# Nanobody substitutions against a DUF2187 protein

The target is a DUF2187 domain-containing protein from Limosilactobacillus, possibly just one domain of it.

Target sequence: MADFEIGDIVKGKKFGPLEHEFSGVVEKVYTNSIMVSIQDFDPSDKSGVNELNGRAVIRQKEAKMVKAVPREEKKDDEETAEDAKSSKKS

Starting nanobody: QVQLQESGGGLVQAGGSLRLSCVASGRISSSSVTVWFRQAPGKERKFVAAILGQVITYAESVKGRFTISRDNAKNTVHLQMNSLKPEDTAVYYCHSFDFGTLEDYWGKGTQVTVSS

Predicted complex (target, then binder):
């Protein structure tokens, strides 16, 4: 099961009135779906995007990650454990 | 190396307005989406608005009150926030993602505090 968070850039398959794949920003995460603010789409789908009011709620299994935002803030203490700060990079 | 810098945050009275700016230190391509997020203490991050060229999306909670715009000549994205409410209090972050290079950039955030 994909691990999506608000802000991730994702690609969706054709959906509803759309005939092509689209990409966008995860606006909200539900248990099995995500709401995507449609940002990059085939020009021929412009009227379909308008019918969707610029948003698609798609199943997480049908979304592909394009770019994950950093997951959560740093987990280290507020004082900052500086020794192992770079053990995990995005 | 591109960096984003937010400005325009601060303390404002309920009903007031603020204008946030997100300025890139380098070139941001026309294939880049710029997104504003906000995060209040103890709450999950929330989407606020996004702009890519002429494609603009707003979260329902800010629609009609906030306006996002891009000034290509100044390499800047603005977020005009009107009719501010205490619920709008948060750290506001801008994030830019280039669909062509697949690189992203983000700022450190700017605090917006709306007092009653």
């Amino acid at each position: 099961m994909a691990d999506f968070e608000i802000g991730d850039i994702v690609k969706g398959k054709k959906f509803g009135p759309l005939e092509h794949e689209f990409s966008g920003v995860v606006e909200k995460v539900y248990t099995n779906s995500i709401m995507v603010s449609i940002q990059d789409f085939d020009p021929s789908d412009k009227s379909g995007v308008n019918e969707l009011n610029g948003r698609a709620v798609i199943r997480q299994k049908e979304a592909k990650m394009v770019k994950a935002v950093p997951r959560e803030e740093k987990k280290d203490d507020e004082e900052t454990a500086e020794d192992a700060k770079s053990s995990k990079k995005s | 190396q591109v960096q984003l810098q937010e400005s325009g945050g601060g303390l404002v009275q309920a009903g007031g307005s603020l204008r946030l700016s997100c300025v890139a230190s380098g070139r941001i391509s026309s294939s880049s989406v710029t997104v504003w997020f906000r995060q209040a203490p103890g709450k999950e991050r929330k989407f606020v608005a996004a702009i890519l060229g002429q494609v603009i999306t707003y979260a329902e909670s800010v629609k009609g009150r906030f306006t996002i715009s891009r000034d290509n000549a100044k390499n800047t994205v603005h977020l005009q926030m009107n009719s501010l409410k205490p619920e709008d209090t948060a750290v506001y972050y801008c994030h830019s993602f280039d669909f062509g290079t697949l690189e992203d950039y983000w700022g450190k955030g700017t605090q917006v505090t709306v007092s009653s």

The site lies largely on strands, which carry target Gly7, Ile9, Ser23, Val25, Ser37, Gln39, Asp40, Arg55 and Lys67. Loops add Ile6, Phe41, Val69 and Pro70.

Every structure here is predicted, and every binding outcome is inferred from those predictions rather than measured. Numbering is sequential along each chain, with no antibody scheme. Each variant is made from the best design so far, the baseline, and compared with it. All substitutions are in the binder.

1. Binder Val33 in CDR1 rests on target Gln39, and Phe99 in CDR3 lies against target Ile9, Ser23 and Asp40. What follows from p.Val33Tyr with p.Phe99Lys? Result: A large predicted loss, so the baseline stays. The variant cannot be placed reliably on the target. Crowding by tyrosine or loss of the phenylalanine ring could be responsible.

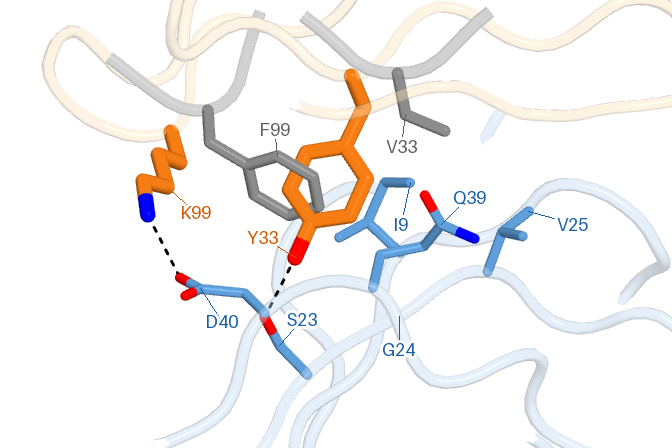
Substitutions p.Val33Tyr and p.Phe99Lys near target Ile9, Ser23, Gln39 and Asp40, with old side chains gray, new ones orange and target residues blue. Only one of the repeated predictions is pictured each time, with dashes for its possible hydrogen bonds; the text counts only contacts that most of the models share.

2. Binder Val55 in CDR2 touches target Gln39 and Phe41, while Asp104 in CDR3 forms a salt bridge with target Lys67. How do p.Val55Lys and p.Asp104Glu fare together? Result: The pair underperforms badly in silico and is dropped. No dependable complex emerges. Since glutamate keeps the negative charge, a charged lysine at a partly nonpolar contact seems the likelier cause, though neither is tested alone.

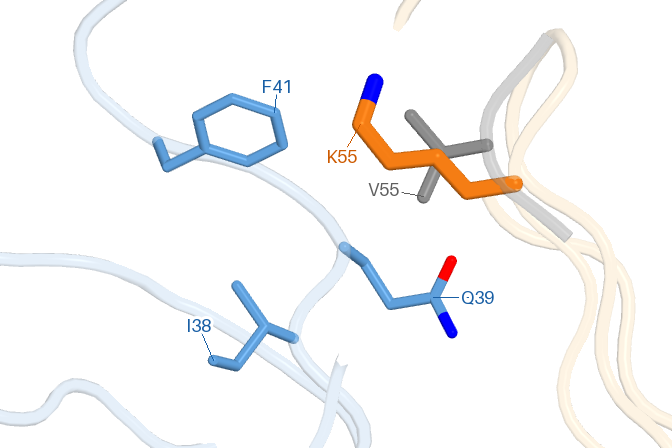
Substitution p.Val55Lys beside target Ile38, Gln39 and Phe41.

3. Binder Leu52 in CDR2 leans on target Gln39 and Asp40, and binder Phe99 also reaches Asp40. What happens with p.Leu52Glu and p.Phe99Met? Result: They are expected to reduce affinity sharply and are not kept. The binding geometry is uncertain. Glutamate might repel target Asp40, and flexible methionine may be a poor replacement for a flat ring.

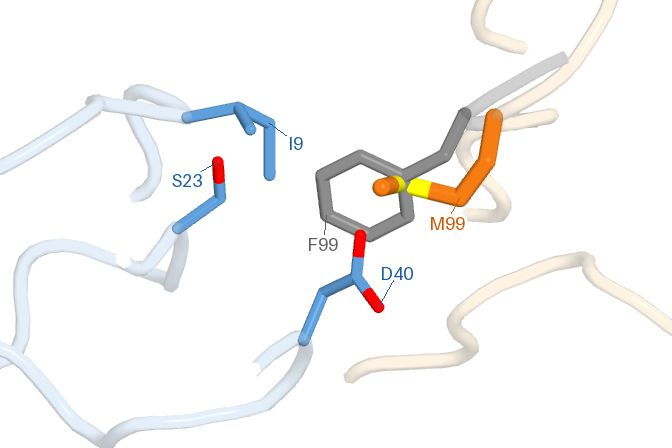
Substitution p.Phe99Met, overlaid on the earlier design's pose, near target Ile9, Ser23 and Asp40.

4. Binder Thr57 in CDR2 touches target Ser37 and Arg55 and hydrogen-bonds to Gln39, which binder Leu52 also contacts. What do p.Leu52Ser and p.Thr57Gly do? Result: The variant outperforms in silico and becomes the baseline. Ser52 makes hydrogen bonds with target Gln39 that involve backbone and side-chain atoms, while Gly57 only grazes target Ser37 and Gln39. A small hydroxyl side chain plausibly suits this polar spot better than leucine, but the gain belongs to the pair.

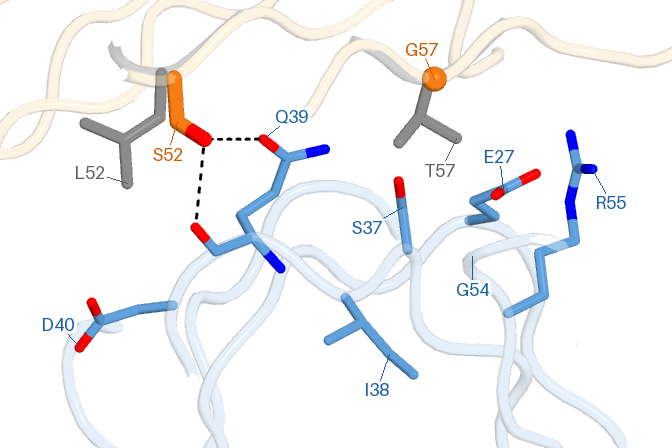
Substitutions p.Leu52Ser and p.Thr57Gly among target Ser37, Gln39, Asp40 and Arg55.

5. The backbone of binder Tyr58 in CDR2 hydrogen-bonds to target Arg55. What is the effect of p.Tyr58Pro? Result: A predicted loss, and tyrosine stays. The hydrogen bond survives, and binder Lys63 no longer sits near the like-charged target Arg55, so the contacts do not explain the outcome. Proline may strain the local backbone.

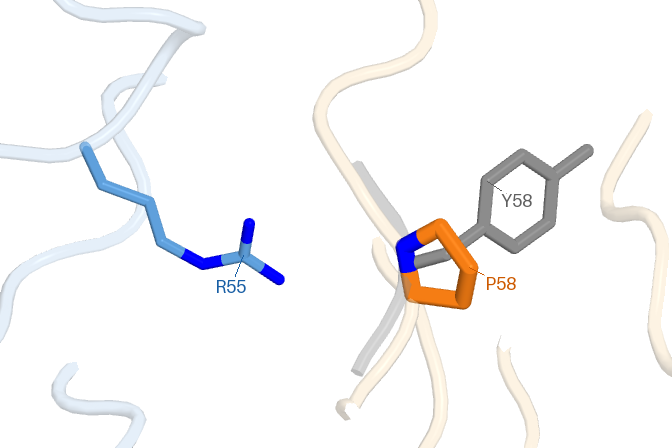
Substitution p.Tyr58Pro next to target Arg55.

6. Binder Ala50 and Ile51 in CDR2 each just brush target Gln39. How does the design respond to p.Ala50Phe with p.Ile51Lys? Result: Predicted affinity falls steeply, and both are discarded. No trustworthy arrangement of the two chains is found. There may be no room for a ring at position 50, or lysine may unsettle the loop's own packing.

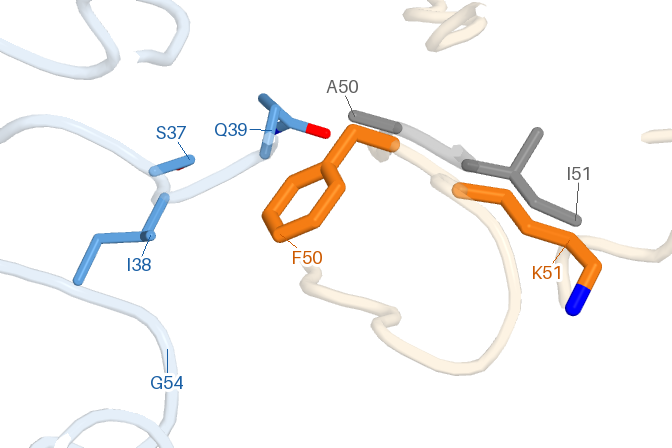
Substitutions p.Ala50Phe and p.Ile51Lys near target Ser37, Ile38 and Gln39.

7. Binder Val55 sits against target Gln39 and Phe41. What does one extra carbon, through p.Val55Ile, bring? Result: A predicted gain, and Ile55 joins the baseline. It touches the same two residues, and binder Ala50 settles closer against target Gln39. Isoleucine probably fills the space more fully while keeping valine's branching near the backbone.

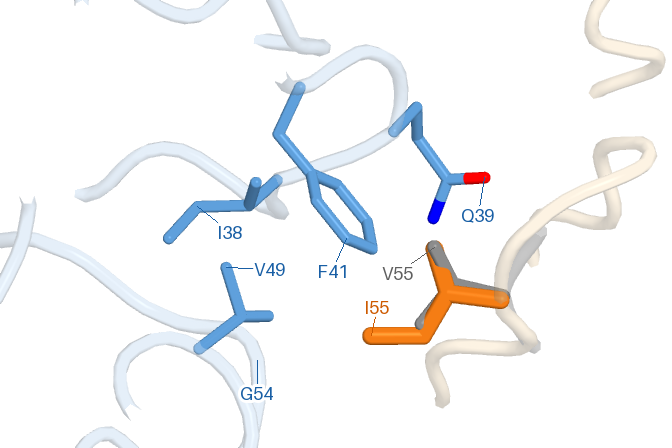
Substitution p.Val55Ile among target Ile38, Gln39, Phe41 and Val49.

8. Binder Gly53 in CDR2 has no consistent target contact, whereas Asp104 pairs with target Lys67. What comes of p.Gly53Pro with p.Asp104Tyr? Result: The pair is expected to enhance affinity, and both are carried forward. Tyr104 gives up the salt bridge but lies against target Ile9, Lys67, Val69 and Pro70 and hydrogen-bonds to the Gly7 backbone. Binder Val33 gains contact with target Val25, while binder Phe99 and Trp106 lose target Gln39 and Val69, respectively. Covering this largely nonpolar patch seems worth more than the charge pair, although Pro53, still without a steady partner, could help by stiffening its loop.

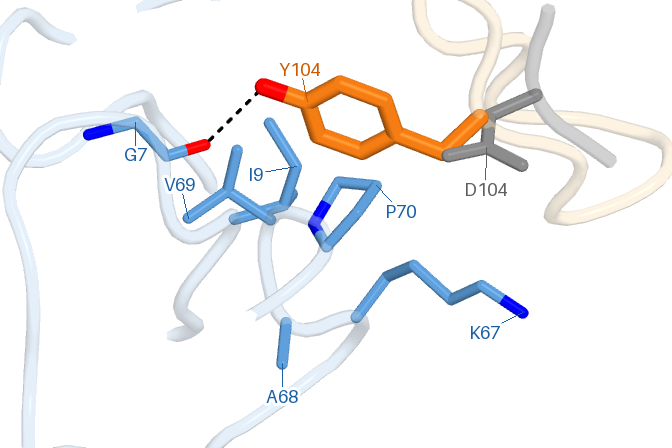
Substitution p.Asp104Tyr against target Gly7, Ile9, Lys67, Val69 and Pro70.

9. Binder Ser52 hydrogen-bonds to target Gln39, and the binder's Tyr58 backbone to target Arg55. How do p.Ser52Asp and p.Tyr58Met compare? Result: They underperform by a wide margin in silico, leaving the baseline unchanged. The variant has no well-defined placement. Aspartate cannot donate a hydrogen bond as serine's hydroxyl does, and it may repel target Asp40. This echoes Glu52, though each acid comes with a second substitution.

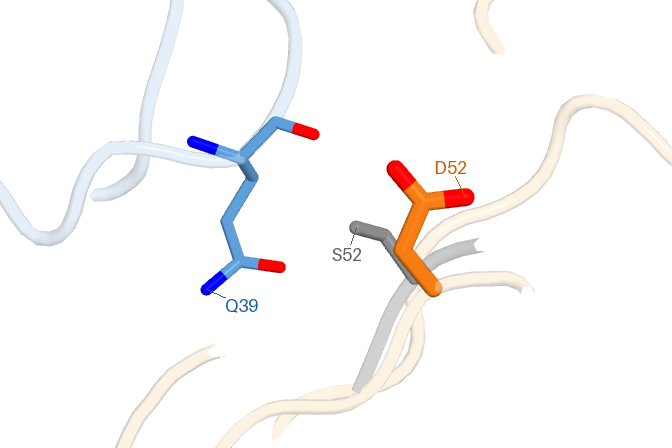
Substitution p.Ser52Asp, overlaid on the earlier design's pose, beside target Gln39.

10. Binder Tyr58 still bonds through its backbone to target Arg55. What does p.Tyr58Pro do now that Pro53, Ile55 and Tyr104 are present? Result: The predicted loss is large, and proline is set aside. The backbone bond persists, binder Arg45 gains a salt bridge with target Glu5, and binder Phe99 reaches target Gln39. These additions cannot account for a loss, which may instead arise within the binder's fold.

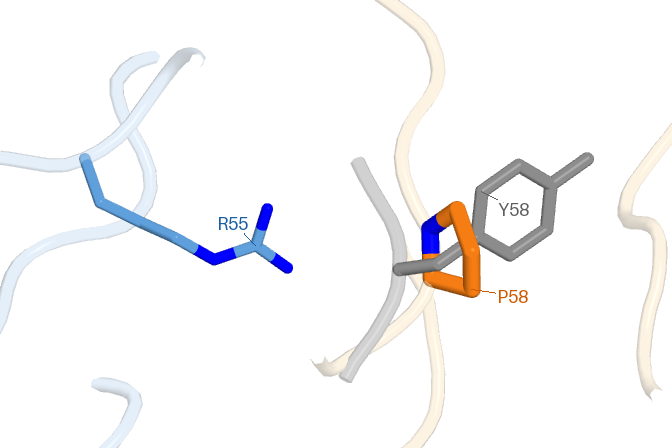
Substitution p.Tyr58Pro with target Arg55 alongside.

11. Binder Ala50 makes only light contact with target Gln39. What is expected of p.Ala50Thr? Result: It underperforms in silico, so alanine remains. Thr50 merely skims target Val25, Ser37 and Gln39, while binder Gln54 gains a hydrogen bond to target Asp40 and binder Phe99 meets target Gln39. Together with the Phe50 variant, this suggests that position 50 has little use for added bulk.

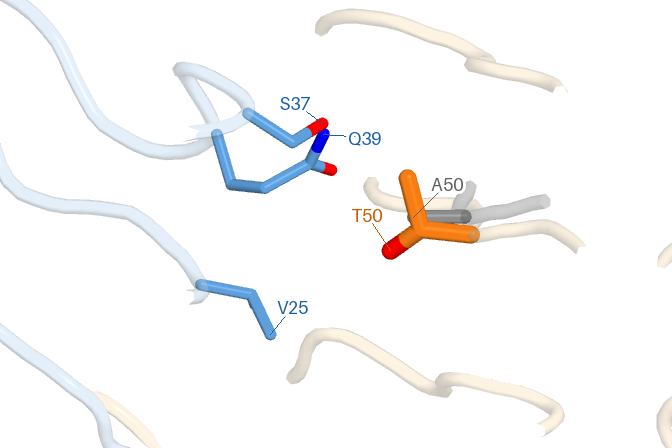
Substitution p.Ala50Thr near target Val25, Ser37 and Gln39.

12. Binder Val33 touches target Val25 and Gln39, and binder Gly57 hardly reaches Gln39. Where do p.Val33Thr and p.Gly57Thr lead? Result: Predicted affinity is about unchanged, and the baseline stands. Thr33 keeps only the Gln39 contact, while Thr57 hydrogen-bonds to target Ser37 and Gln39 and touches Gly54. The two effects may cancel, or both may be small.

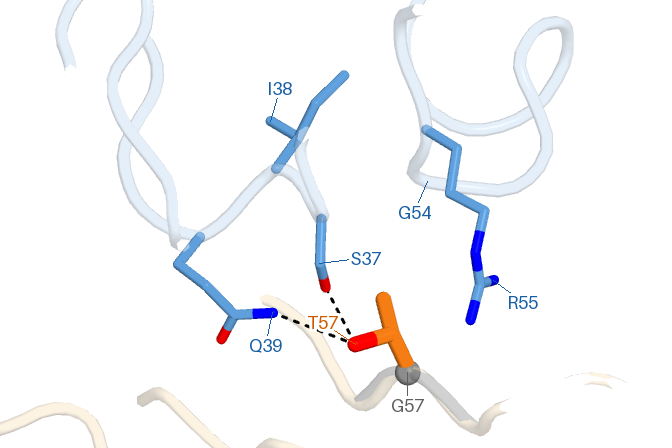
Substitution p.Gly57Thr among target Ser37, Gln39 and Gly54.

13. Binder Ile56 in CDR2 has no regular partner on the target. Does p.Ile56Thr matter? Result: The variant roughly matches the baseline in silico and is not adopted. Thr56 brushes target Gln39, and the backbone of binder Gln54 gains a hydrogen bond to target Lys46. Position 56 appears peripheral to the interface.

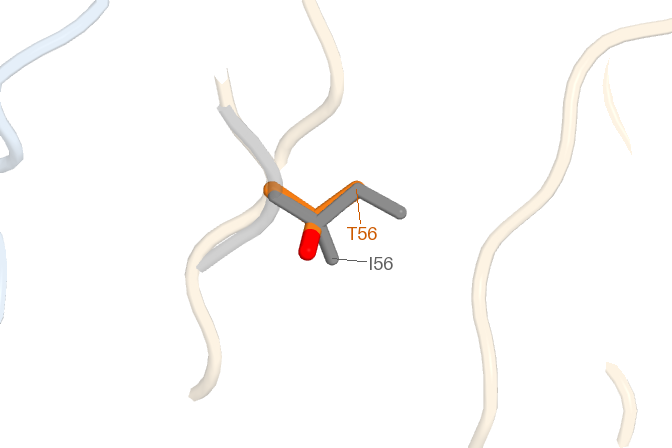
Substitution p.Ile56Thr, with no target residue close enough to draw.

14. Binder Val35 in CDR1 rests on target Val25. How does p.Val35Ile perform? Result: No clear change in affinity is predicted, so valine stays. Ile35 keeps that contact, but binder Val33 loses its own with target Val25. The larger side chain may simply redistribute packing over the same nonpolar spot.

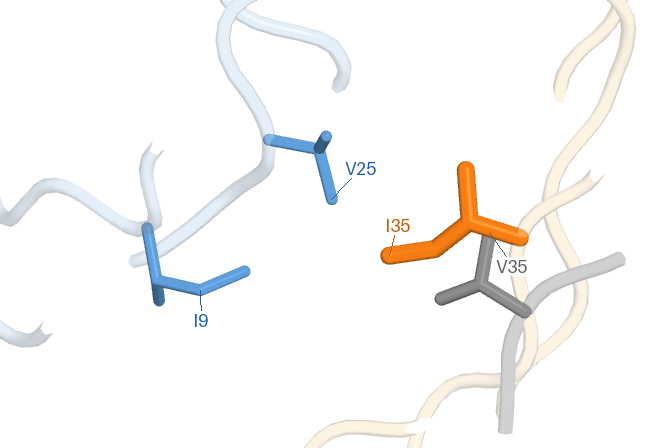
Substitution p.Val35Ile beside target Ile9 and Val25.

15. Binder Ile56 lacks a steady contact, and the Tyr58 backbone holds target Arg55. What if p.Ile56Thr and p.Tyr58Pro are combined? Result: The combination is expected to reduce affinity and is left out. Thr56 finds no lasting partner, Pro58 keeps the backbone bond, and binder Gln54 bonds to target Asp40. The single substitutions point to proline as the probable cause.

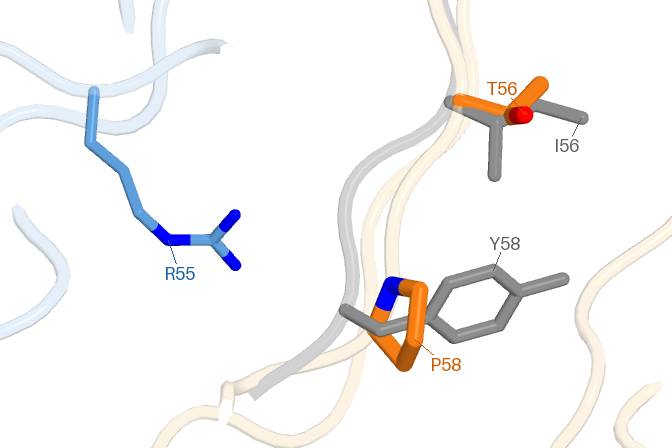
Substitutions p.Ile56Thr and p.Tyr58Pro, shown with target Arg55.

16. Binder Ile55 lies against target Gln39 and Phe41. What happens when p.Ile55Leu moves the side chain's branch point? Result: Leucine underperforms in silico, and isoleucine is retained. Leu55 touches target Ile38, Phe41 and Val49 but leaves Gln39, while binder Gln54 bonds to target Asp40. With size held constant, shape seems decisive, perhaps through contact with Gln39.

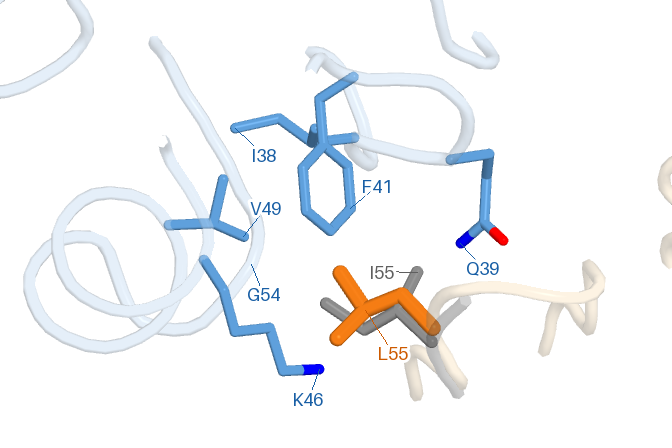
Substitution p.Ile55Leu among target Ile38, Gln39, Phe41 and Val49.

17. Binder Tyr58 bonds to target Arg55, and Tyr104 spans target Gly7, Ile9, Lys67, Val69 and Pro70. What follows from p.Tyr58Arg with p.Tyr104Asn? Result: A predicted loss, so both tyrosines stay. Arg58 keeps the backbone bond, but Asn104 touches only Lys67. Contacts gained elsewhere, including binder Trp106 on target Val69, do not compensate. Uncovering the nonpolar patch is a likely cost, and a positive charge near target Arg55 may add to it.

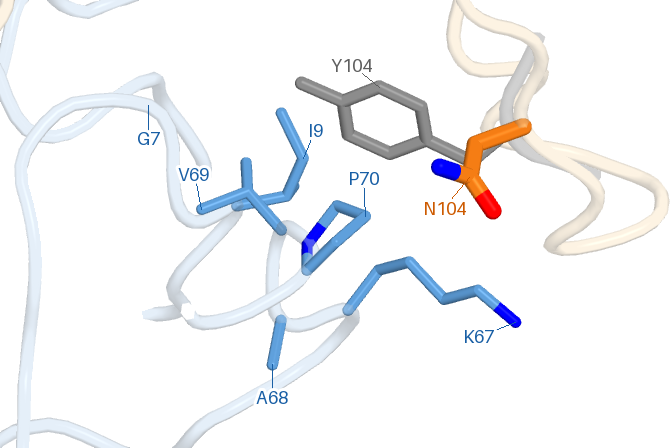
Substitution p.Tyr104Asn near target Gly7, Ile9, Lys67, Val69 and Pro70.

18. Binder Phe99 covers target Ser23 and Asp40. What is the effect of p.Phe99Gly? Result: It is expected to reduce affinity greatly and is not kept. Gly99 makes no sustained contact, and binder Val33 loses target Val25. The ring probably supplies important packing, even against polar residues, and glycine may also loosen CDR3. The Lys99 and Met99 variants are consistent with a need for the ring.

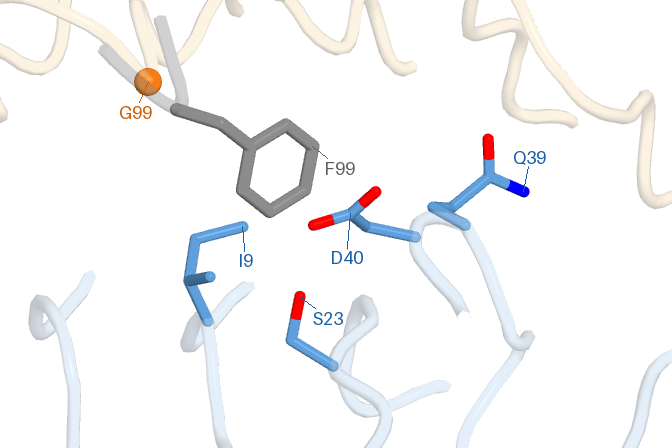
Substitution p.Phe99Gly near target Ile9, Ser23, Gln39 and Asp40.

19. Binder Tyr104 lies on target Ile9, Lys67, Val69 and Pro70 and bonds to the Gly7 backbone. How does p.Tyr104Trp fare? Result: Tryptophan underperforms in silico, and the baseline holds. Trp104 covers the same patch without the Gly7 hydrogen bond, and binder Val33 loses target Val25. Tyrosine's advantage probably lies in its hydroxyl, though the larger ring may also shift the fit.

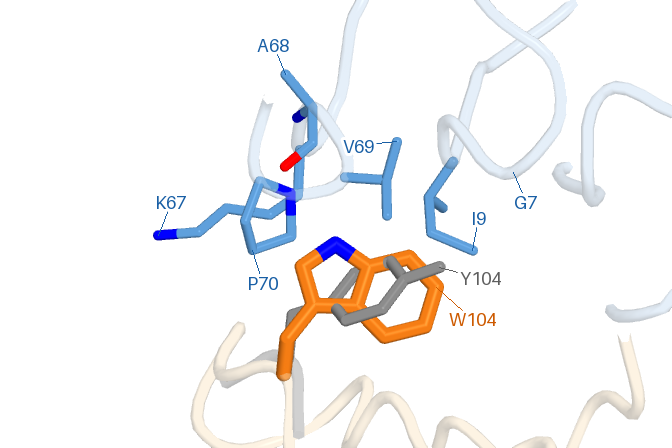
Substitution p.Tyr104Trp against target Gly7, Ile9, Lys67, Val69 and Pro70.

The best design overall is variant 8, which carries p.Leu52Ser, p.Gly53Pro, p.Val55Ile, p.Thr57Gly and p.Asp104Tyr. It far outperforms the starting nanobody in silico, and its interface is predicted with confidence.

Final sequence: QVQLQESGGGLVQAGGSLRLSCVASGRISSSSVTVWFRQAPGKERKFVAAISPQIIGYAESVKGRFTISRDNAKNTVHLQMNSLKPEDTAVYYCHSFDFGTLEYYWGKGTQVTVSS

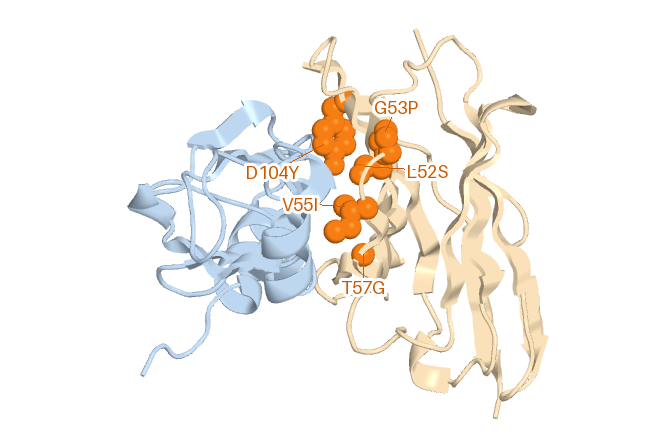
The final complex, with the target pale blue, the binder pale orange and side chains that differ from the start as orange spheres.

The predictions favor a binder that fits closely around target Gln39 with CDR2 and lays aromatic CDR3 side chains on the neighboring surface. In CDR2, that means a small hydrogen-bonding serine at 52, isoleucine at 55 against target Gln39 and Phe41, a small alanine at 50 and tyrosine at 58. In CDR3, they favor phenylalanine at 99 and tyrosine at 104, which combines broad packing with a hydrogen bond to the target backbone. Binder Phe37, Arg45, Phe47, Phe97 and Trp106 also contact the target but are untested, and the separate value of Pro53 and Gly57 is unknown.

Modest substitutions at binder positions 33, 35, 56 and 57 appear tolerated. The predictions argue against proline at 58, threonine at 50, leucine at 55, glycine at 99 and tryptophan at 104. On the weaker evidence of paired substitutions, they also disfavor acids at 52, lysine at 51, 55 or 99, large rings at 33 or 50, and a short polar side chain at 104.